# Side-chain changes in a minibinder against DNA polymerase III subunit beta

The target was DNA polymerase III subunit beta from Candidatus Viridilinea mediisalina, possibly a single domain of it.

Target sequence: MATKPSLETIILRLQQLMPEIISEYSVKKIFVFGSYARHEQRDDSDLDLLVTFYTKPGLLKYIALEQYLSDMLGIPVDLVMESALRPEVATHVYADLIHV

Starting binder sequence: DEDEEKERRLERRFRRNPNFSDRFAEKFFAYYIDYRNEIEERLKKADEKSKEKLKKELEQLEKDAKILIRIFARIRKAAQ

Predicted structure:
């Protein structure tokens, strides 16, 4: 059975990955938002992650981080920078955040 | 050389992505724009030593963006 992991499982796996992503990518905080945070995810849902960095990675390394997380979690990850969040959507995003 | 090998590996990754689309490309360009704007804002306030570091950071960001543009252009050409 190819089932998607629960939100609790995703958070545990992210917590296990945090030492490497902090070390290699300078990540400060990661939050889950979107359908997974609202418990409305479907089998085809991407995992929405909001991220902040101590020092922004280069463009190619940012891409590599998203791909790394997708690979490690087994779910397509949509990585979003908090600083790139448009004001018109930010209110809904901040209402749903789950801190990892 | 090493830079060419890194670009080829990234291109193969993108070609294998089942969700590859113009929207996929657009979010990485949004990251580029956000980062470039941050560097430009910091340059307005920087002393001379900080300016040198920020200019090098901007040069690397632009180099990365050119690599991404080349990759997407090759993928689009192959789909023709």
């Amino acid at each position: 059975m190819a089932t998607k992991p629960s939100l609790e499982t995703i958070i545990l796996r992210l917590q296990q990955l945090m030492p490497e992503i902090i070390s290699e990518y300078s990540v400060k905080k990661i939050f889950v938002f979107g359908s997974y945070a609202r418990h409305e995810q479907r089998d085809d849902s991407d995992l929405d992650l909001l991220v902040t960095f101590y020092t922004k990675p280069g463009l190619l390394k940012y891409i590599a981080l998203e791909q790394y997380l997708s690979d490690m979690l087994g779910i397509p990850v949509d990585l979003v920078m908090e600083s790139a969040l448009r004001p018109e959507v930010a209110t809904h995003v901040y209402a749903d955040l789950i801190h990892v | 050389d090493e830079d060419e090998e890194k670009e080829r590996r990234l291109e193969r990754r993108f070609r294998r992505n089942p969700n590859f689309s113009d929207r996929f490309a657009e979010k990485f360009f949004a990251y580029y724009i956000d980062y470039r704007n941050e560097i430009e804002e910091r340059l307005k306030k920087a002393d001379e030593k900080s300016k040198e570091k920020l200019k090098k950071e901007l040069e690397q960001l632009e180099k990365d963006a050119k690599i991404l543009i080349r990759i997407f252009a090759r993928i689009r050409k192959a789909a023709q």

All structures and effects described here were predicted by computer, not measured, and real binding may differ.

## The surface from target Lys56 to Asp71

The first step, R13W, replaced a helix 1 arginine that lay against target Gln67 and formed a salt bridge with Asp71. The sequence containing it was predicted to bind more loosely than the starting design, which remained the reference. Tryptophan packed on both target residues and hydrogen-bonded to Asp71. In this setting, those contacts apparently did not offset the lost charge pair and the loosening of binder Asp34 and Tyr35.

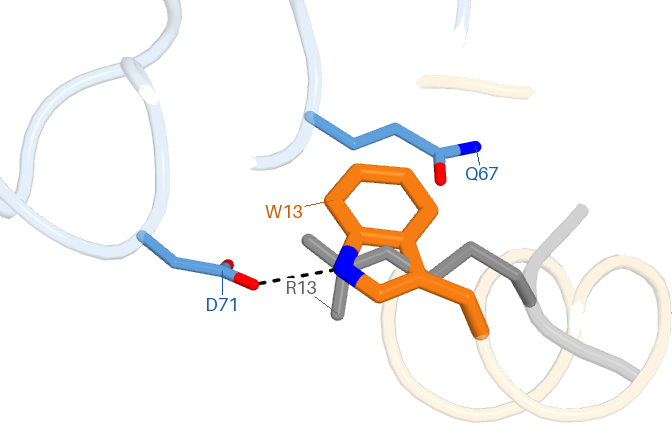
R13W beside target Gln67 and Asp71, with the old side chain gray, the new one orange and target residues blue. In every panel, a dashed line is a polar contact in that particular model; some don't hold up in repeat predictions, and the text doesn't count them.

The second step combined Y32V in helix 2 with L68F in helix 3. Binder Tyr32 only grazed target Leu59, whereas binder Leu68 packed against Leu59 and Ile63. Versus the reference, predicted binding was far worse. No reliable pose emerged, so the effects of shrinking one side chain and enlarging the other could not be separated.

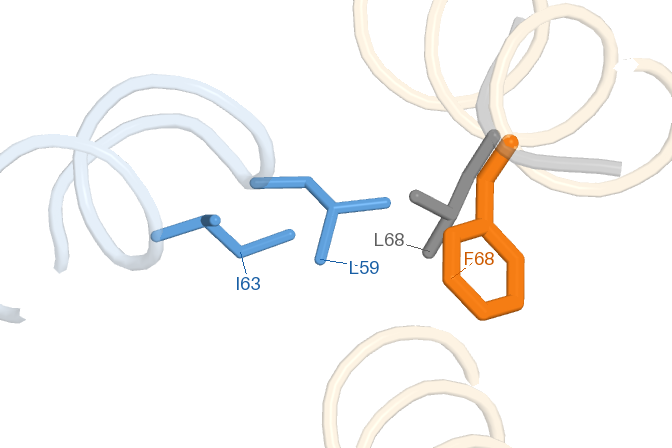
L68F with target Leu59 and Ile63.

D34N neutralized a helix 2 aspartate that paired with target Lys56, hydrogen-bonded to Ser83 and rested on Ser83 and Ala84. The predicted verdict was impaired binding. Asparagine made no lasting contact, and binder Glu38 stopped packing on Lys56. Because the two side chains are similar in size, the negative charge was probably what had held this position.

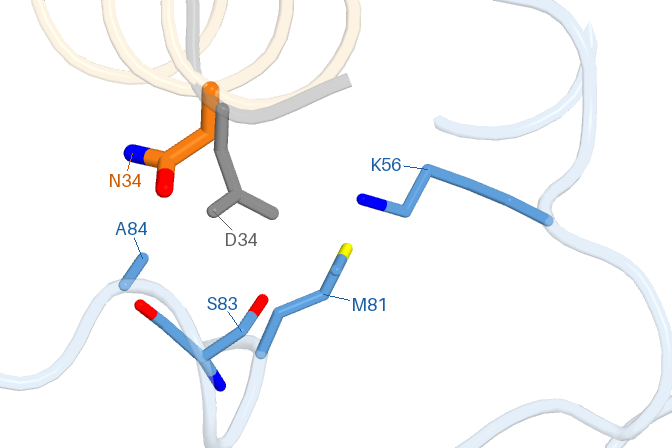
D34N with target Lys56, Met81, Ser83 and Ala84.

F14Y and Y35D came next. Binder Phe14, in helix 1, touched target Ile63, while binder Tyr35, in helix 2, lay along Lys56 and hydrogen-bonded to its backbone. The computed call was a large loss, with no dependable pose. Either a hydroxyl beside a nonpolar residue or the removal of the Tyr35 ring could have been responsible.

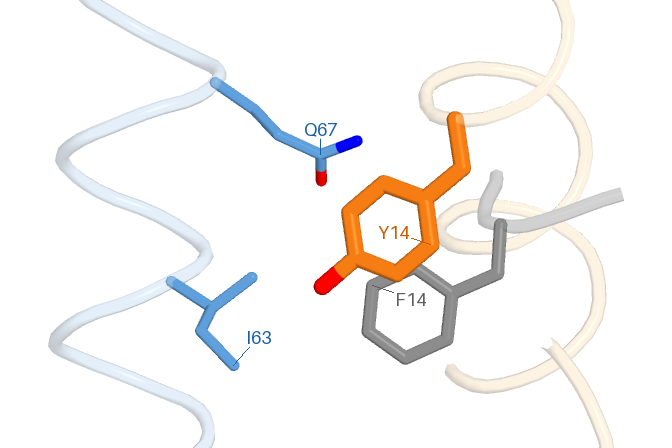
F14Y with target Ile63 and Gln67.

F14L, made alone, replaced the same ring over target Ile63. Carrying it, the design was expected to be a weaker binder than the reference. Leucine touched Gln67 instead, suggesting that it substituted poorly for the ring on this hydrophobic spot.

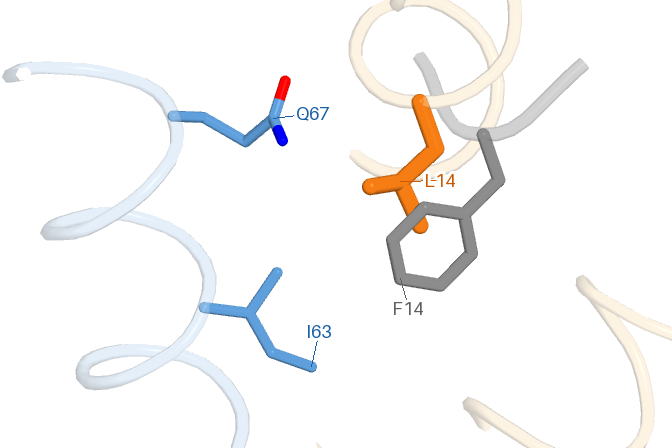
F14L with target Ile63 and Gln67.

## The acidic patch and its hydrophobic neighbors

The sixth step paired L10I with K27I. Binder Leu10, in helix 1, brushed target Leu60, Ile63 and Gln67, and binder Lys27, in helix 2, bridged Glu66 and Asp78. The sequence was predicted to bind much more loosely, and could not be placed with confidence. Removing a positive charge from between two carboxylates was a plausible cause, although L10I may have contributed.

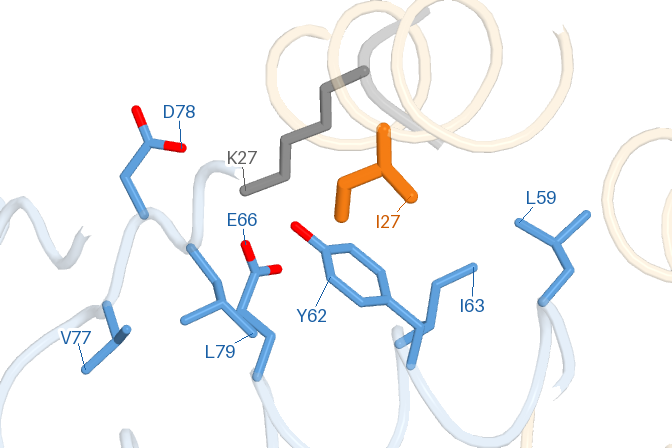
K27I with target Glu66, Asp78 and their neighbors.

F28R and L68M altered two hydrophobic contacts: binder Phe28, in helix 2, covered target Tyr62, Ile63 and Glu66, and binder Leu68 met Leu59 and Ile63. Versus the reference, the pair was modelled to bind worse. Methionine kept the leucine's partners. Arginine retained Ile63 and formed a salt bridge with Glu66, but left Tyr62, and binder Lys27 lost its own bridge to Glu66. The new charge may merely have displaced an existing one, at the cost of aromatic packing.

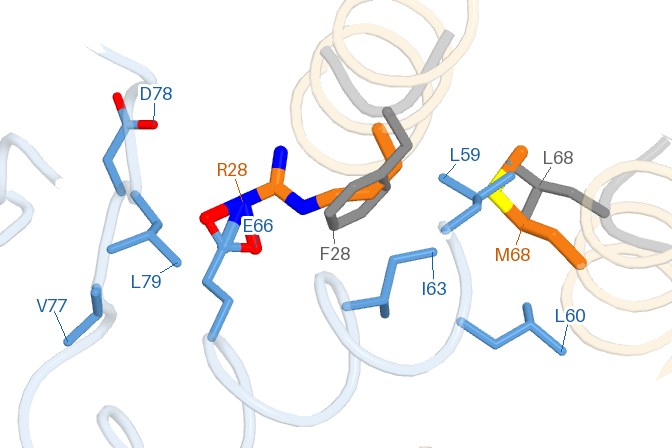
F28R and L68M with target residues including Leu59, Ile63, Glu66 and Asp78.

F28I replaced that same ring and was combined with Y31W. Binder Tyr31, also in helix 2, hydrogen-bonded to the backbone of target Pro57 and packed on Pro57, Leu59, Tyr62 and Met81. With both introduced, the predicted verdict was impairment. Isoleucine no longer reached Glu66, tryptophan kept the packing without the hydrogen bond, and binder Tyr35 lost its bond to the Lys56 backbone. The larger ring may have crowded its neighbors, but neither change was isolated.

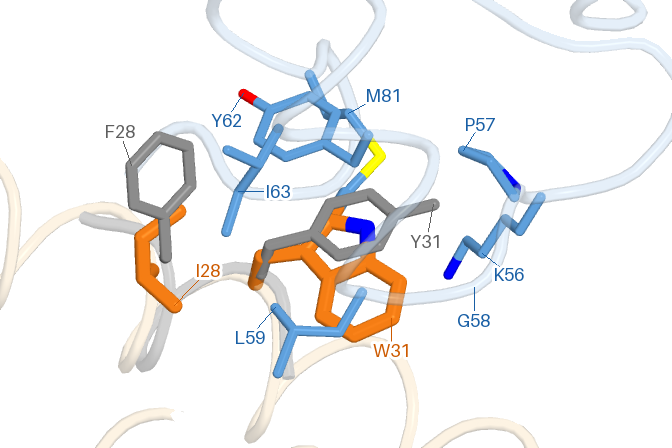
Y31W and F28I with target residues including Pro57, Leu59, Tyr62, Ile63 and Met81.

F14V and Y35W revisited the binder rings that lay on target Ile63 and Lys56, respectively. The predicted call was a loss. Valine still touched Ile63, and tryptophan spread over Lys56, Pro57, Gly58 and Met81, though without the backbone hydrogen bond. The broader contact apparently did not compensate for that missing bond, the smaller side chain at position 14, or both.

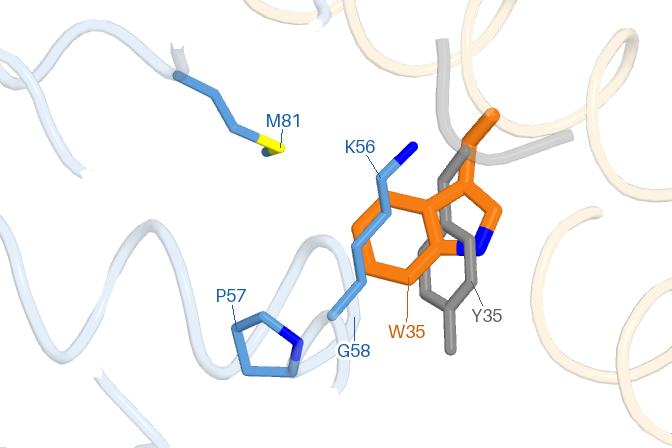
Y35W with target Lys56, Pro57, Gly58 and Met81.

The tenth step joined E38D and D64I. Binder Glu38, in helix 2, packed and formed a salt bridge with target Lys56, while binder Asp64, in helix 3, rested on Leu59 and Leu60. Carrying both, the design was expected to be a far weaker binder. The shorter Asp38 scarcely reached Lys56, isoleucine kept the contacts with both leucines, and binder Phe28 left Tyr62. The broken salt bridge offered one explanation, though a polar group may also have mattered at position 64.

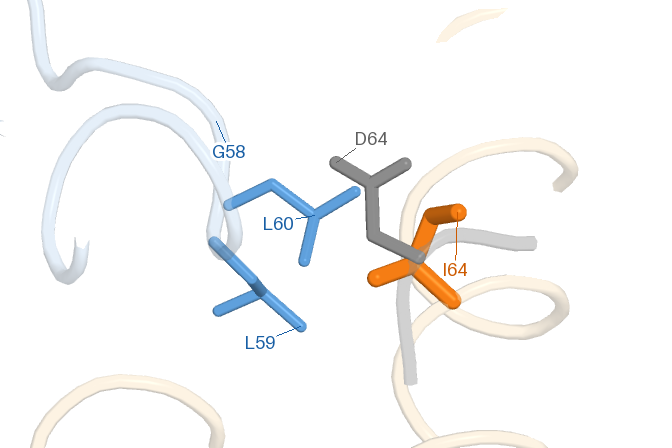
D64I with target Gly58, Leu59 and Leu60.

## Target Leu59, Tyr62 and the adjoining helix face

Y31M removed the binder ring that contacted target Pro57, Leu59, Tyr62 and Met81, along with its backbone hydrogen bond. The sequence containing it was predicted to bind more tightly and became the reference. Methionine packed only on Tyr62, and the binder shifted: its Arg13 reached target Tyr68 and its Phe14 reached Ala64 and Gln67. Meanwhile, binder Phe28 left Tyr62 and Ile63, and binder Asp34 lost its bridge to Lys56. Local contacts did not explain the gain; a slimmer, flexible side chain may have allowed a better overall fit.

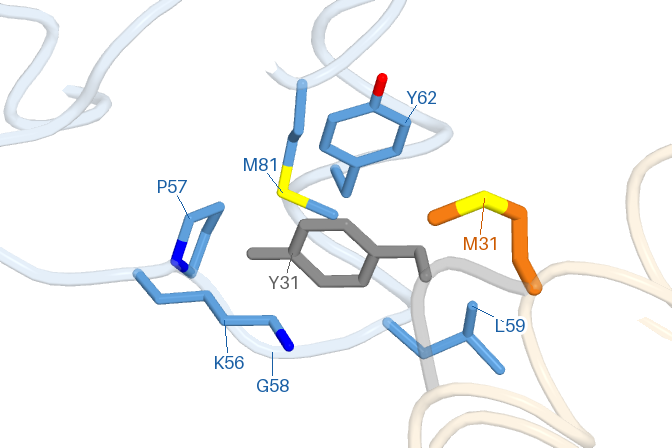
Y31M with target residues including Pro57, Leu59, Tyr62 and Met81.

D64G removed an aspartate that, in the shifted pose, hydrogen-bonded to the backbone of target Leu59 and Leu60 and packed on Leu60. Versus the new reference, predicted binding was worse. Glycine made almost no contact. The two leucines begin a target helix, where exposed backbone amides suit a carboxylate, so the aspartate probably acted as a cap that neither glycine nor isoleucine could supply. Glycine also tends to destabilize helices.

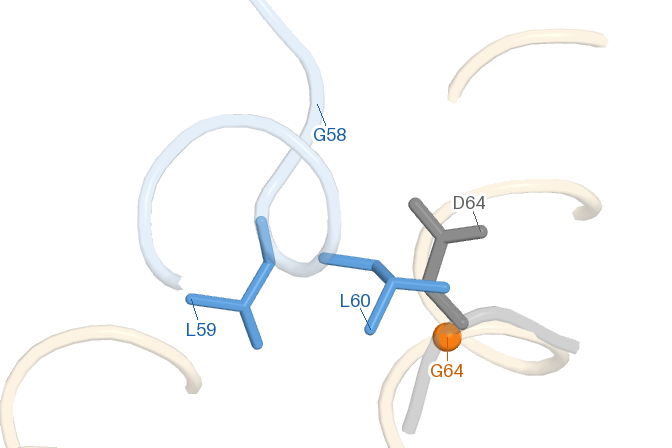
D64G with target Gly58, Leu59 and Leu60.

R13W was then combined with F28Y. In the reference, binder Arg13 lay on target Tyr68 and binder Phe28 on Leu59. The predicted verdict was improvement, and both changes were carried forward. Trp13 packed on Gln67, Ser70 and Asp71 and hydrogen-bonded to Asp71, while Tyr28 covered Ile63 and hydrogen-bonded to Glu66. Binder Phe20 and Phe24 also gained contacts, although binder Phe14 and Asn17 let go of Gln67. Since R13W alone had been unfavorable at the start, any benefit from it presumably depended on Met31, Tyr28 or both.

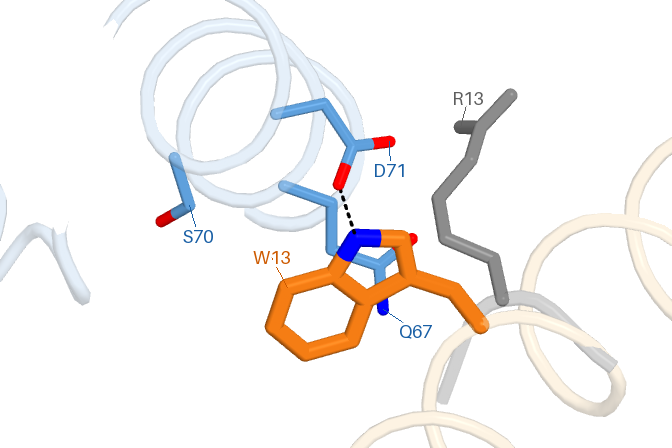
R13W with target Gln67, Ser70 and Asp71, the old binder being overlaid on the new pose.

M31Y and L68F followed. Binder Met31 now touched target Leu59 and Tyr62, and binder Leu68 touched Ile63. The computed call was a loss. Phe68 kept Ile63, and Tyr31 recovered its original contacts, including the bond to the Pro57 backbone. Binder Tyr35, however, which had come to hold that bond and to pack on Gly58 and Leu59, lost those contacts. The two tyrosines appeared to compete for one site.

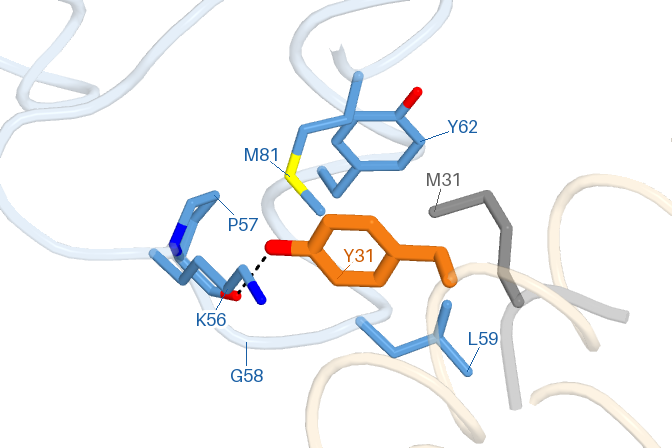
M31Y, made together with L68F, with target residues including Pro57, Gly58, Leu59 and Tyr62.

M31Y was next made alone, again replacing the methionine on target Leu59 and Tyr62. Carrying it, the design was expected to be a weaker binder than the reference. Tyr31 again took the Pro57 backbone and binder Tyr35 lost the same contacts, a cost not offset by the restored bridge from binder Asp34 to target Lys56. L68F was thus not needed for a loss, and methionine probably helped by leaving room for Tyr35.

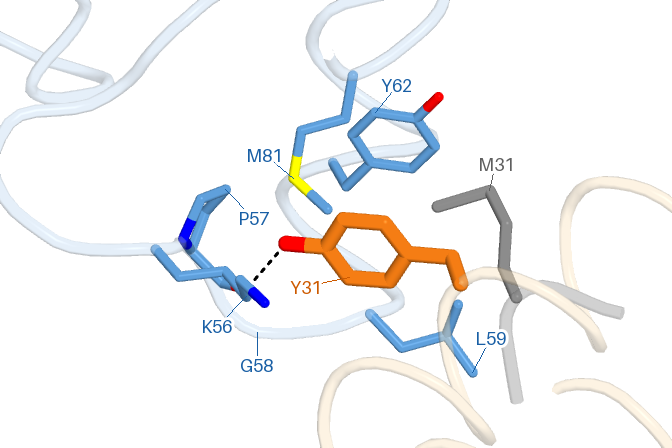
M31Y alone, with target residues including Lys56, Pro57, Gly58 and Leu59.

## The edge around target Pro76 and Asp78

F24K replaced a helix 2 ring that lay against the acidic target residues Glu66 and Asp78. The sequence was predicted to bind about as tightly as the reference, which was retained. Lysine formed a salt bridge with Glu66 and a hydrogen bond to the Val77 backbone. Binder Leu68 gained target Leu59 and Leu60, while binder Phe14 left Ile63 and binder Asp64 stopped packing on Leu59. The polar gains may simply have balanced the lost ring packing.

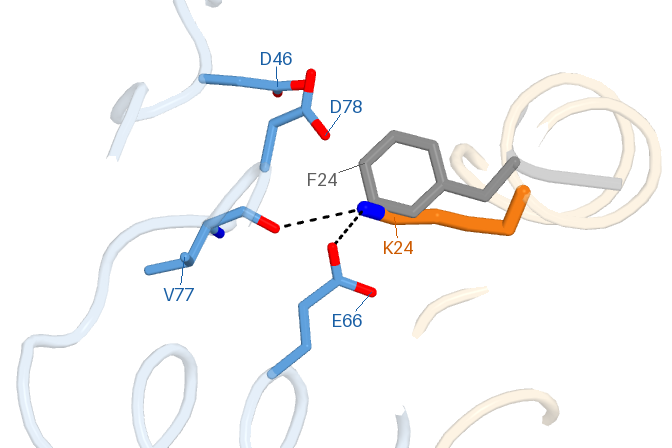
F24K with target Asp46, Glu66, Val77 and Asp78.

The same change to the ring on Glu66 and Asp78 was then paired with F20L, at a helix 2 position resting on target Pro76. Versus the reference, the pair was predicted to bind better, and both changes were kept. Leu20 stayed on Pro76, Lys24 behaved as before, and binder Leu10 gained a backbone hydrogen bond with target Gln67. Because F24K alone was neutral, the gain pointed to F20L, at least alongside Lys24. The contacts did little to explain it, though the smaller leucine may have seated more easily.

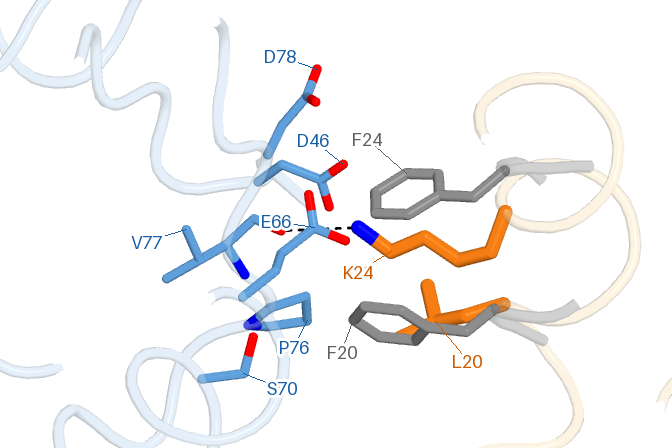
F24K and F20L with target residues including Glu66, Pro76, Val77 and Asp78.

## Interface requirements

The best design carried R13W, F20L, F24K, F28Y and Y31M. It was predicted to bind far better than the starting design, with a confidently modelled interface.

Final binder sequence: DEDEEKERRLERWFRRNPNLSDRKAEKYFAMYIDYRNEIEERLKKADEKSKEKLKKELEQLEKDAKILIRIFARIRKAAQ

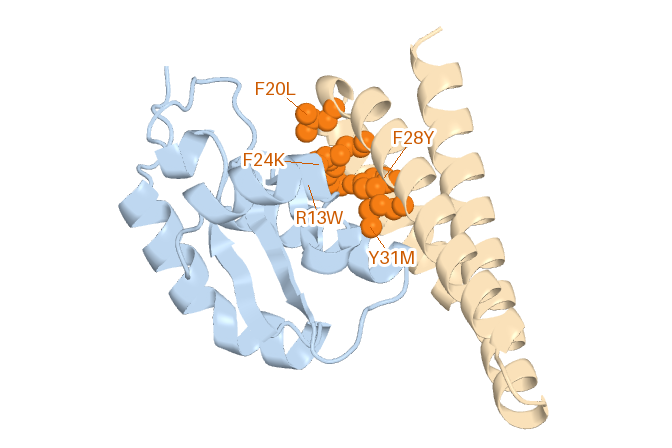
The whole final complex, with the target pale blue, the binder pale orange and side chains that differ from the start as orange spheres.

The predictions favored a hydrophobic core, with binder Leu10, Met31, Leu61, Ile67 and Leu68 together covering target Leu59, Leu60, Tyr62 and Ile63. Flexible methionine suited position 31, apparently leaving binder Tyr35 free to pack along the Lys56 to Gly58 loop and bond to its backbone. Binder Tyr28 and Trp13, favored as a pair after Y31M, combined ring packing with hydrogen bonds to target Glu66 and Asp71, respectively.

Around this core, the predictions favored complementary charges. Binder Lys24 and Lys27 served the Glu66 and Asp78 patch, with binder Leu20 nearby on Pro76. Binder Arg16 and Arg23 paired with target Asp71 and Asp46, although neither was varied. Position 38 appeared to need an acid long enough to reach target Lys56, and position 64 an aspartate to meet the Leu60 backbone.

The changes to avoid, on these predictions, were a return to a ring at position 31, glycine at 64 and, in the starting pose, leucine at 14 or neutralizing Asp34. Removing Lys27, shortening Glu38, replacing Tyr35 or Leu68, and losing the ring at 28 were also disfavored, but only in combination with other changes.